The target is an EfeO-type cupredoxin-like domain-containing protein from Methylomonas.

Target sequence: MVFSTAALALSPEEEERVKECKRPKFRDFVPEQKAEVDAGTEISFHISHNADPLTVTAEARGEKMKVNVVDKKNFYFVTAKLPPLTPGFARVHVTAKSAESKLESGCLGQDGWLLKIKGEATAKPAEQPAAAQ

Starting nanobody, numbered sequentially along the chain: QLQLVESGGGLVQAGGSLRLSCTASGSTKSMGWFRQGPGKEREFVAVINIDGGNTYYVDSVKGRFTISRDNAKNTLYLQMNSLKSEDTAVYYCAASLRVSLKEIDYWGKGTRVTVSS

Co-folded model of the target and the binder:
Amino acid sequence: MVFSTAALALSPEEEERVKECKRPKFRDFVPEQKAEVDAGTEISFHISHNADPLTVTAEARGEKMKVNVVDKKNFYFVTAKLPPLTPGFARVHVTAKSAESKLESGCLGQDGWLLKIKGEATAKPAEQPAAAQ
Amino acid sequence: QLQLVESGGGLVQAGGSLRLSCTASGSTKSMGWFRQGPGKEREFVAVINIDGGNTYYVDSVKGRFTISRDNAKNTLYLQMNSLKSEDTAVYYCAASLRVSLKEIDYWGKGTRVTVSS
Repeated sequence: MVFSTAALALSPEEEERVKECKRPKFRDFVPEQKAEVDAGTEISFHISHNADPLTVTAEARGEKMKVNVVDKKNFYFVTAKLPPLTPGFARVHVTAKSAESKLESGCLGQDGWLLKIKGEATAKPAEQPAAAQ
Repeated sequence: QLQLVESGGGLVQAGGSLRLSCTASGSTKSMGWFRQGPGKEREFVAVINIDGGNTYYVDSVKGRFTISRDNAKNTLYLQMNSLKSEDTAVYYCAASLRVSLKEIDYWGKGTRVTVSS
């Protein structure tokens, strides 16, 4: 029997690394995808319980939000307030690292969704691209 | 060799409030509170990241307890409102040199909170 096995049988250390890189999952985004909201609206989402709750981040248009995390036993419930944003679409980008990882860098999960910030469109849209024509 | 010194524990009626304090002798990345009730294992209560002010609570204290920090004084606070008898415990200040709860690097000696019915 040939131990033809680097592809078929992982070493214990390799199996640990694969297991440790199970990224956190994000779900149940509120307000929902493409919802029309005011600046400063509270957002929320769930994270799978394999995340490290201290590593949760949320940001929109490059502005980081202060997050609050509550342990709901089977998942983490995260809330934050949108920063002051000008009207238009903004993607909320969220991250968290796995708590079970034995890798020092962690196993980063990322996700996000799109919200539409209420208000008048852009200020002076006809002038932004030089003569519009 | 970071030192953590708690204060603010005591006896209080149910429905009352207390504010715990914990002063650290040096820099940390996160600080928080754990508690151990009579005959129970030590359990997580709340933690705050020093740099961003992000907070994390156990569900049973959400809306009643507020964790905060005065960075200039290296002092952590736990404002405890609407106290219940099940909140009776020794409360321990904890600190980590990392942004993580996986490993607590320093513990305080604890401060006792007793909530009477």

All structures and changes in binding described here come from computation rather than experiment.

The first variant carries the binder edit S100F, and predicted affinity falls. The serine only grazes the target's D52 and L54. With phenylalanine, the complex cannot be modelled reliably, so crowding by the large ring is only a possible explanation. The starting nanobody remains the parent sequence, on which the next variant is built and against which it is judged.

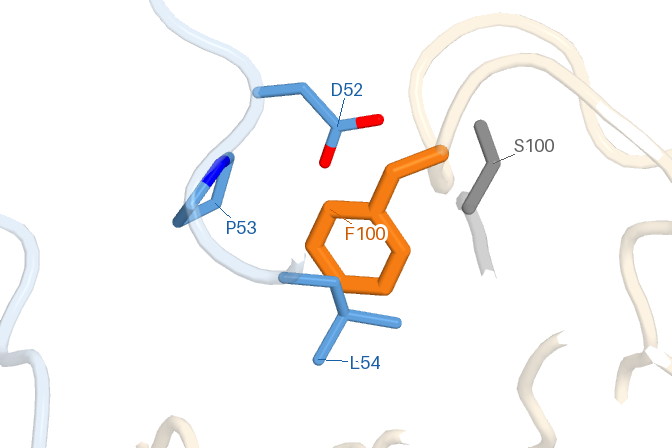
S100F is shown with the old side chain in gray, the new one in orange, and target residues D52, P53 and L54 in blue. Here and below, any dashes link polar atoms that lie close in one sampled model; the text counts only contacts that most of the models share.

T55W lowers predicted affinity and is dropped. The binder's T55 forms backbone hydrogen bonds with V67 and V69 on a target strand, and also hydrogen bonds to N68 between them. Tryptophan may fit poorly into this close pairing, though the variant yields no dependable structure to inspect.

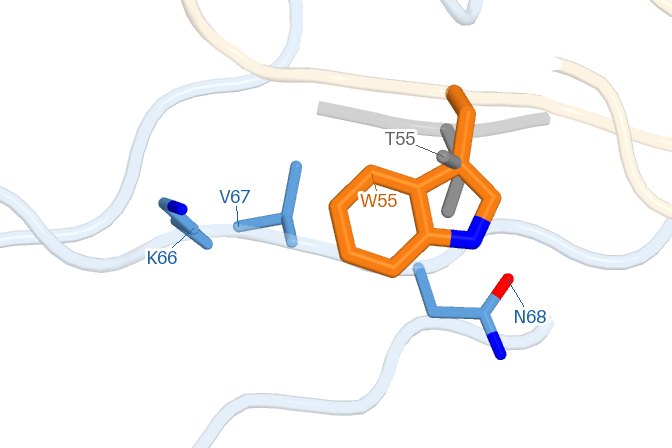
T55W is shown beside target residues K66, V67 and N68.

With V99L, predicted affinity holds about level, so valine stays. Valine rests against the target's L54, a helix residue that the longer leucine only brushes. The binder's K102 also stops packing against target A99, apparently at little cost.

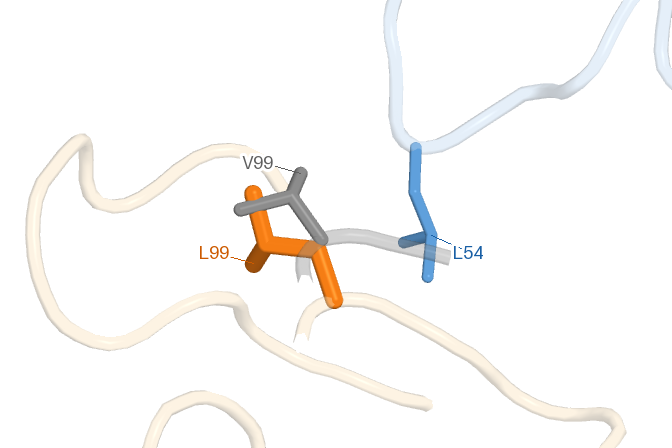
V99L is shown next to target L54.

Predicted affinity falls with T55S, and threonine is retained. Serine keeps a hydroxyl that could in principle bond to target N68, but no binding arrangement is predicted with confidence. The hydroxyl alone seems insufficient: threonine's branch at the beta carbon may help hold the extended backbone that pairs with the target strand.

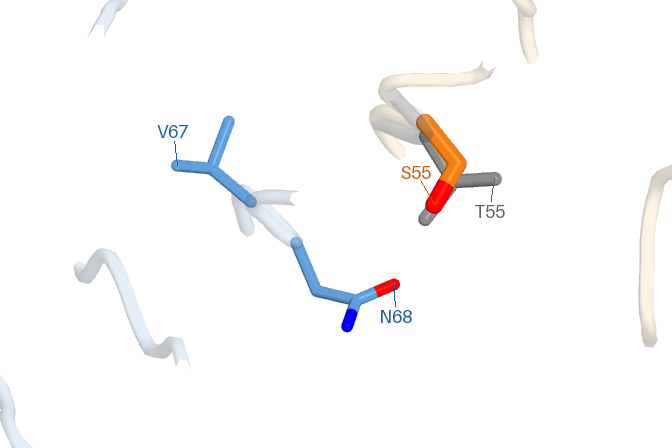
T55S appears with target residues V67 and N68.

For T55I, predicted affinity also falls, leaving the parent sequence unchanged. Isoleucine keeps the beta branch but has no hydroxyl to offer target N68, and the binder's placement is again uncertain. Taken with serine, this suggests that the position needs both features.

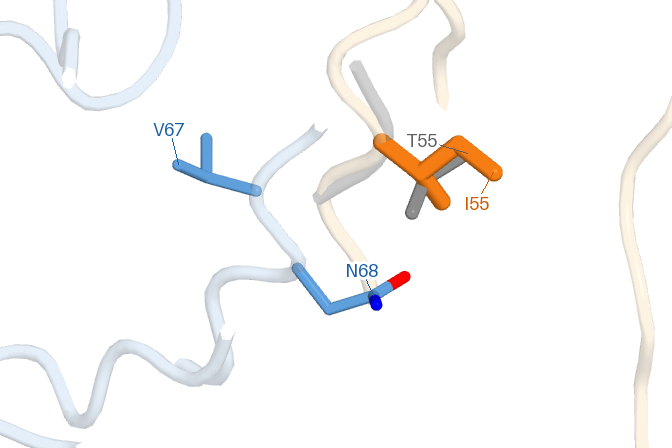
T55I appears with target residues V67 and N68.

The next edit is N49V, and predicted affinity rises sharply. Asparagine hydrogen bonds to the backbone of target L54, whereas valine makes only light contact with that residue. The packing of binder K102 against target A99 is lost as well, so the contacts do not explain the gain. One possibility is that shielding a polar amide from water beside a leucine costs more than its hydrogen bond repays. This variant becomes the parent sequence.

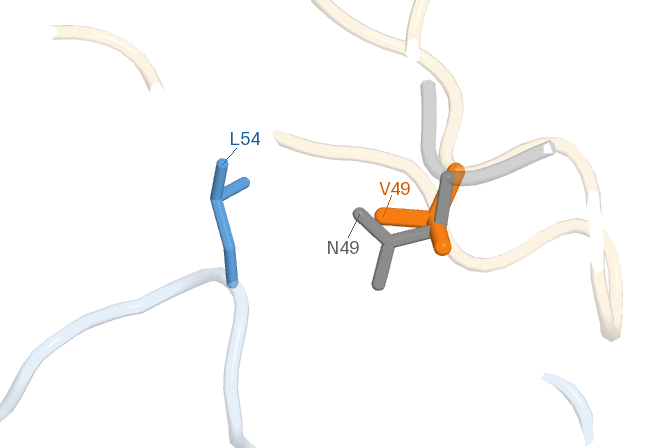
N49V is shown beside target L54.

Adding S30V raises predicted affinity. Serine has no consistent contact with the target, while valine just reaches target L54. It plausibly extends the nonpolar surface that the binder's V47, V49, V99 and L101 present to that leucine. The parent sequence now carries S30V and N49V.

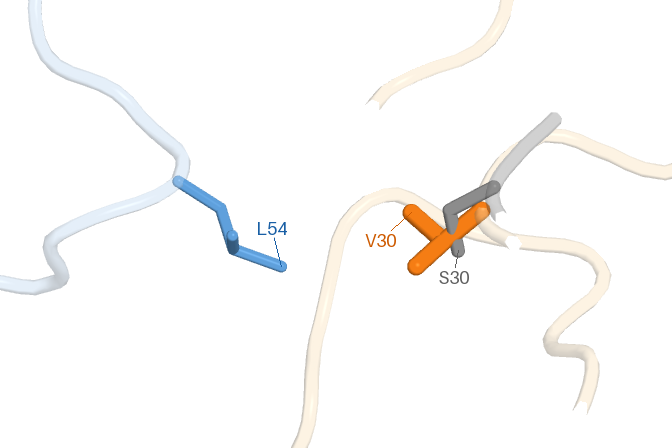
This view shows S30V and target L54.

Y56W makes predicted affinity fall steeply and is discarded. In the parent sequence, Y56 lies against the target's P53, L54, V69, D71 and Y76, and hydrogen bonds to D71. Tryptophan loses both interactions with D71, and the binder's K62 now sits near the similarly charged target K72. The larger ring may fit awkwardly between the target's helix and strands.

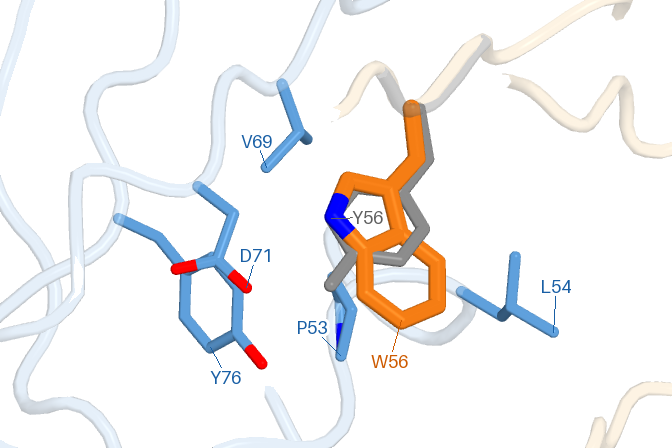
Y56W is shown among target residues P53, L54, V69, D71 and Y76.

With Y56E, there is again a large fall in predicted affinity, and the edit is not kept. Of tyrosine's packing partners on the target, glutamate retains only P53 and V69, and it brings a negative charge close to D71. Charge repulsion and poorer coverage of a largely hydrophobic patch probably both contribute.

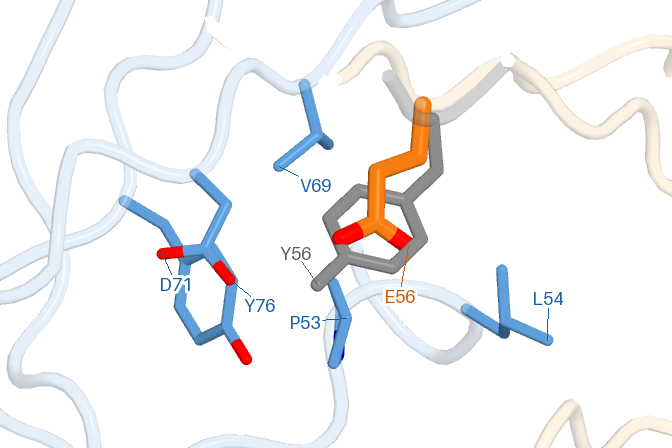
Y56E is shown among target residues P53, L54, V69, D71 and Y76.

Predicted affinity rises with Y56L. Leucine keeps the packing against target P53, L54, V69 and Y76 while giving up D71. The hydrogen bond to D71 is therefore dispensable, and its loss alone is unlikely to explain the tryptophan result. Since leucine and tryptophan touch the same residues, the difference probably lies in size and shape, with a compact nonpolar group fitting best. Y56L joins S30V and N49V in the parent sequence.

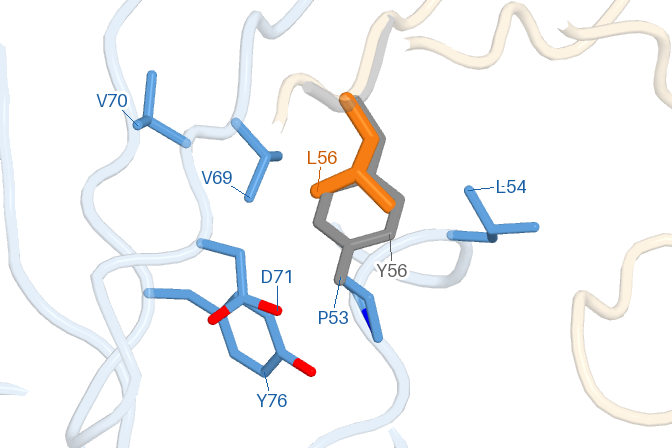
Y56L is shown among target residues P53, L54, V69, V70, D71 and Y76.

V49S brings a fall in predicted affinity, so valine stays. In the current parent sequence V49 packs against target L54, but serine makes no lasting contact. The binder's L56 also loses its packing with that leucine, and binder K102 loses its hydrogen bond to the backbone of target A99. Like asparagine, serine seems too polar for this spot.

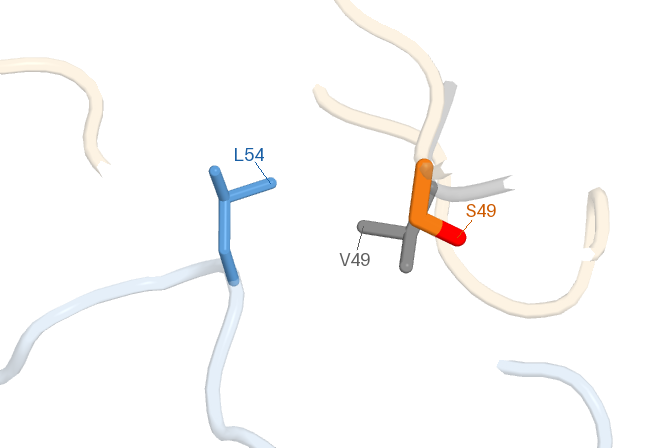
V49S appears next to target L54.

After V49I, predicted affinity is essentially unchanged, and the parent sequence keeps valine. Both side chains pack against target L54. Across the four residues seen here, nonpolar character appears to matter more than one extra carbon.

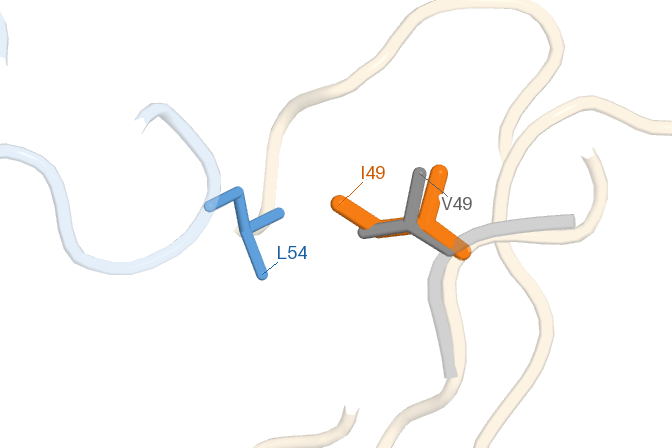
V49I appears next to target L54.

V99M leaves predicted affinity about where it was and is not adopted. Methionine only skims target L54, where valine packs. The binder's V30 and L56 also stop packing against that leucine, and its K102 loses the hydrogen bond to target A99. The contacts do not explain why these losses cost so little.

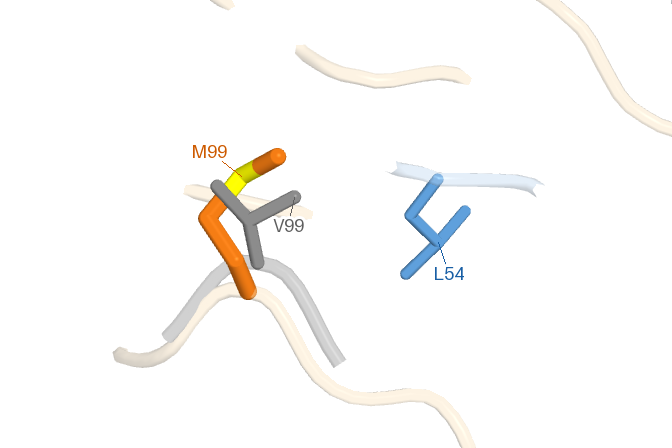
This view shows V99M and target L54.

In the T55M variant, predicted affinity falls. Methionine preserves the backbone bonds to target V67 and V69 and adds packing against K66. However, the hydrogen bond to target N68 disappears, as does the packing of binder Y57 on N68. Threonine is retained, probably favored because it alone among the residues tried combines a hydroxyl with a beta branch.

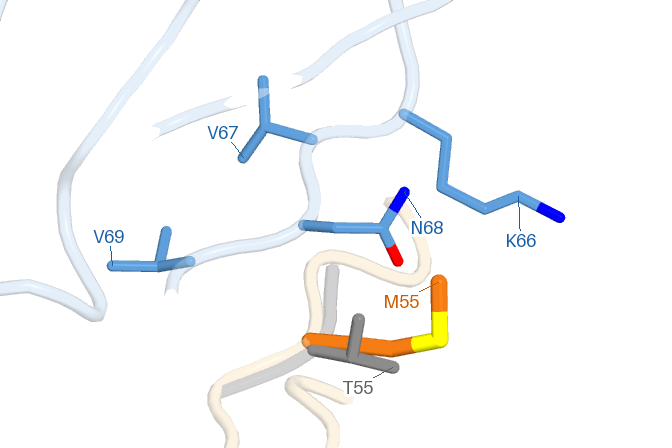
T55M is shown along target residues K66, V67, N68 and V69.

Predicted affinity hardly moves with G53N. The binder's glycine has only a glancing contact with K66, in a target loop, while asparagine packs against it. The added contact brings no evident benefit, and glycine stays.

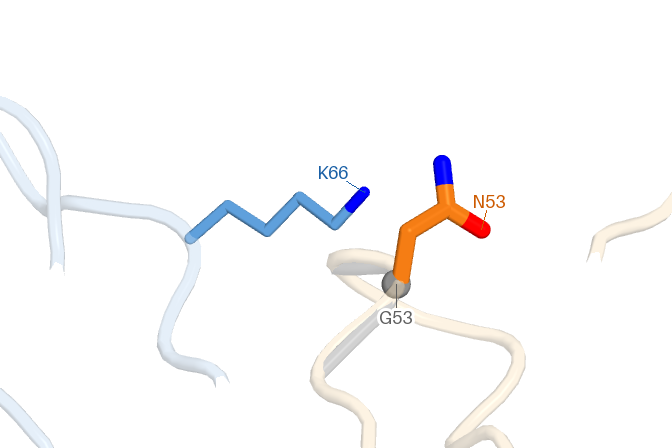
G53N is shown beside target K66.

G52W likewise leaves predicted affinity steady and is not carried forward. Glycine brushes target K66, and tryptophan, for all its bulk, merely brushes target L54, K64 and K66. The ring seems to find room but no snug site.

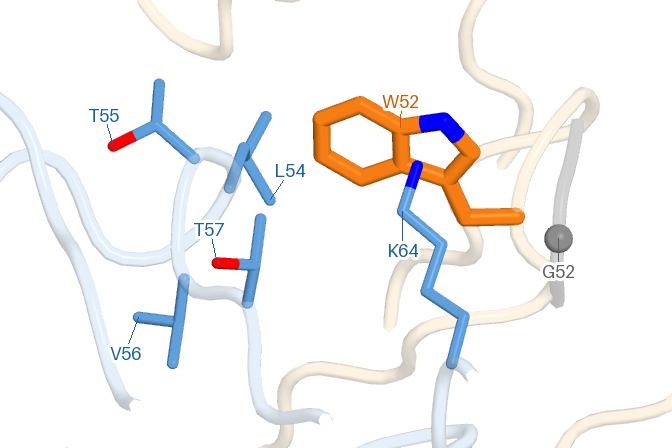
G52W appears with target residues L54, T55, V56, T57 and K64.

For G53E, predicted affinity stays about the same, so the parent sequence stands. Glutamate turns glycine's faint contact with target K66 into packing and a salt bridge. Surface charge pairs often yield little because both partners already interact well with water, which may be the case here.

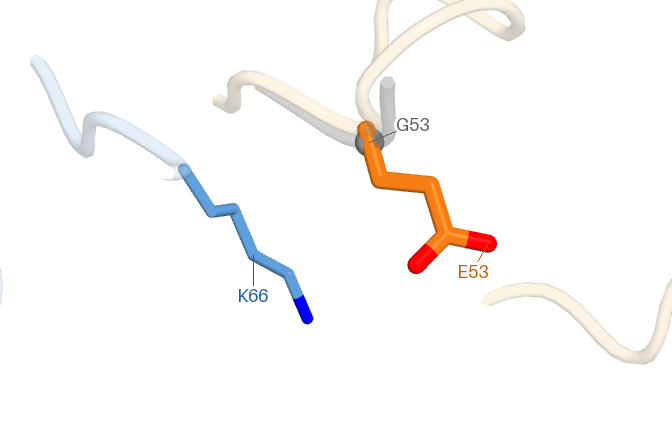
G53E is shown beside target K66.

With G53I, predicted affinity falls, and the edit is dropped. Isoleucine packs against target K66 and adds a backbone hydrogen bond to V67, but the binder's N54 loses its own bond to that residue's backbone. Binder K62 also comes close to target K72, a like charge. Since asparagine and glutamate are tolerated, isoleucine's beta branch may be what disturbs the local backbone.

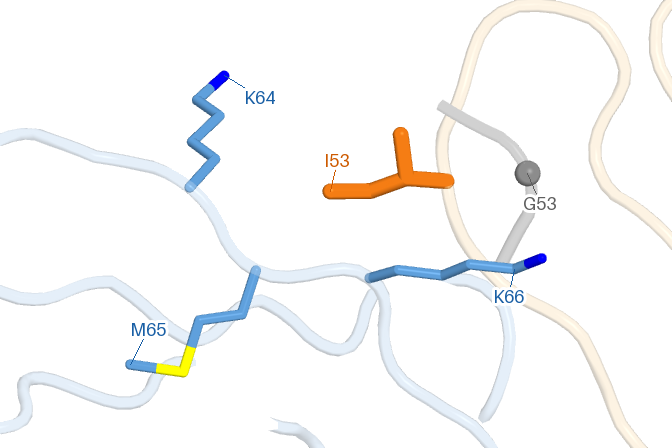
G53I appears with target residues K64, M65 and K66.

The best design overall carries S30V, N49V and Y56L. Its predicted affinity is far higher than that of the starting nanobody, and its interface is modelled with confidence.

Final sequence: QLQLVESGGGLVQAGGSLRLSCTASGSTKVMGWFRQGPGKEREFVAVIVIDGGNTLYVDSVKGRFTISRDNAKNTLYLQMNSLKSEDTAVYYCAASLRVSLKEIDYWGKGTRVTVSS

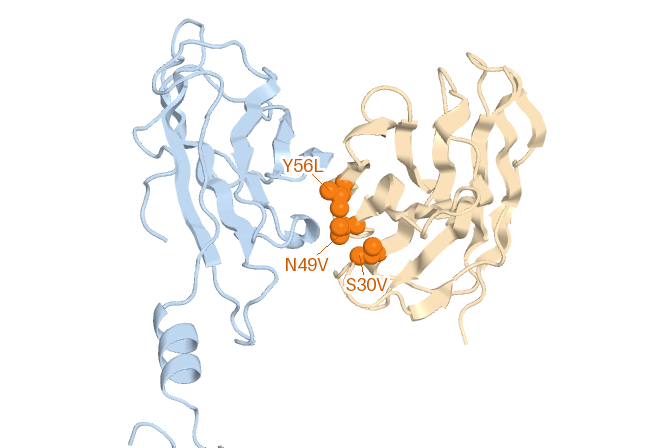
The whole final complex is shown with the target in pale blue, the binder in pale orange, and the side chains that differ from the start as orange spheres.

Against this target, the predictions favor a nonpolar cluster around the target's L54, supplied by the binder's V30, V47, V49, L56, V99 and L101. Valine is preferred to serine at position 30, valine or isoleucine suits 49, and valine, leucine and methionine perform alike at 99. Position 56 does best with leucine, which also reaches target P53, V69 and Y76.

They also favor backbone pairing of the binder's T55 and Y57 with the target strand from V67 to D71, with threonine at 55 bonding to target N68. In the model, further support comes from binder positions that were not varied: N54 bonds to the backbone of target V56 and V67, D59 forms a salt bridge with target K72, K62 rests against target V70, and K102 engages target A99.

The predictions argue against polar residues at binder position 49, any of the tested replacements for T55, tryptophan or glutamate at 56, isoleucine at 53 and phenylalanine at 100. Extra contacts from positions 52 and 53, even a salt bridge, bring no predicted gain in affinity. The gains all come from modestly sized aliphatic side chains around the target's L54.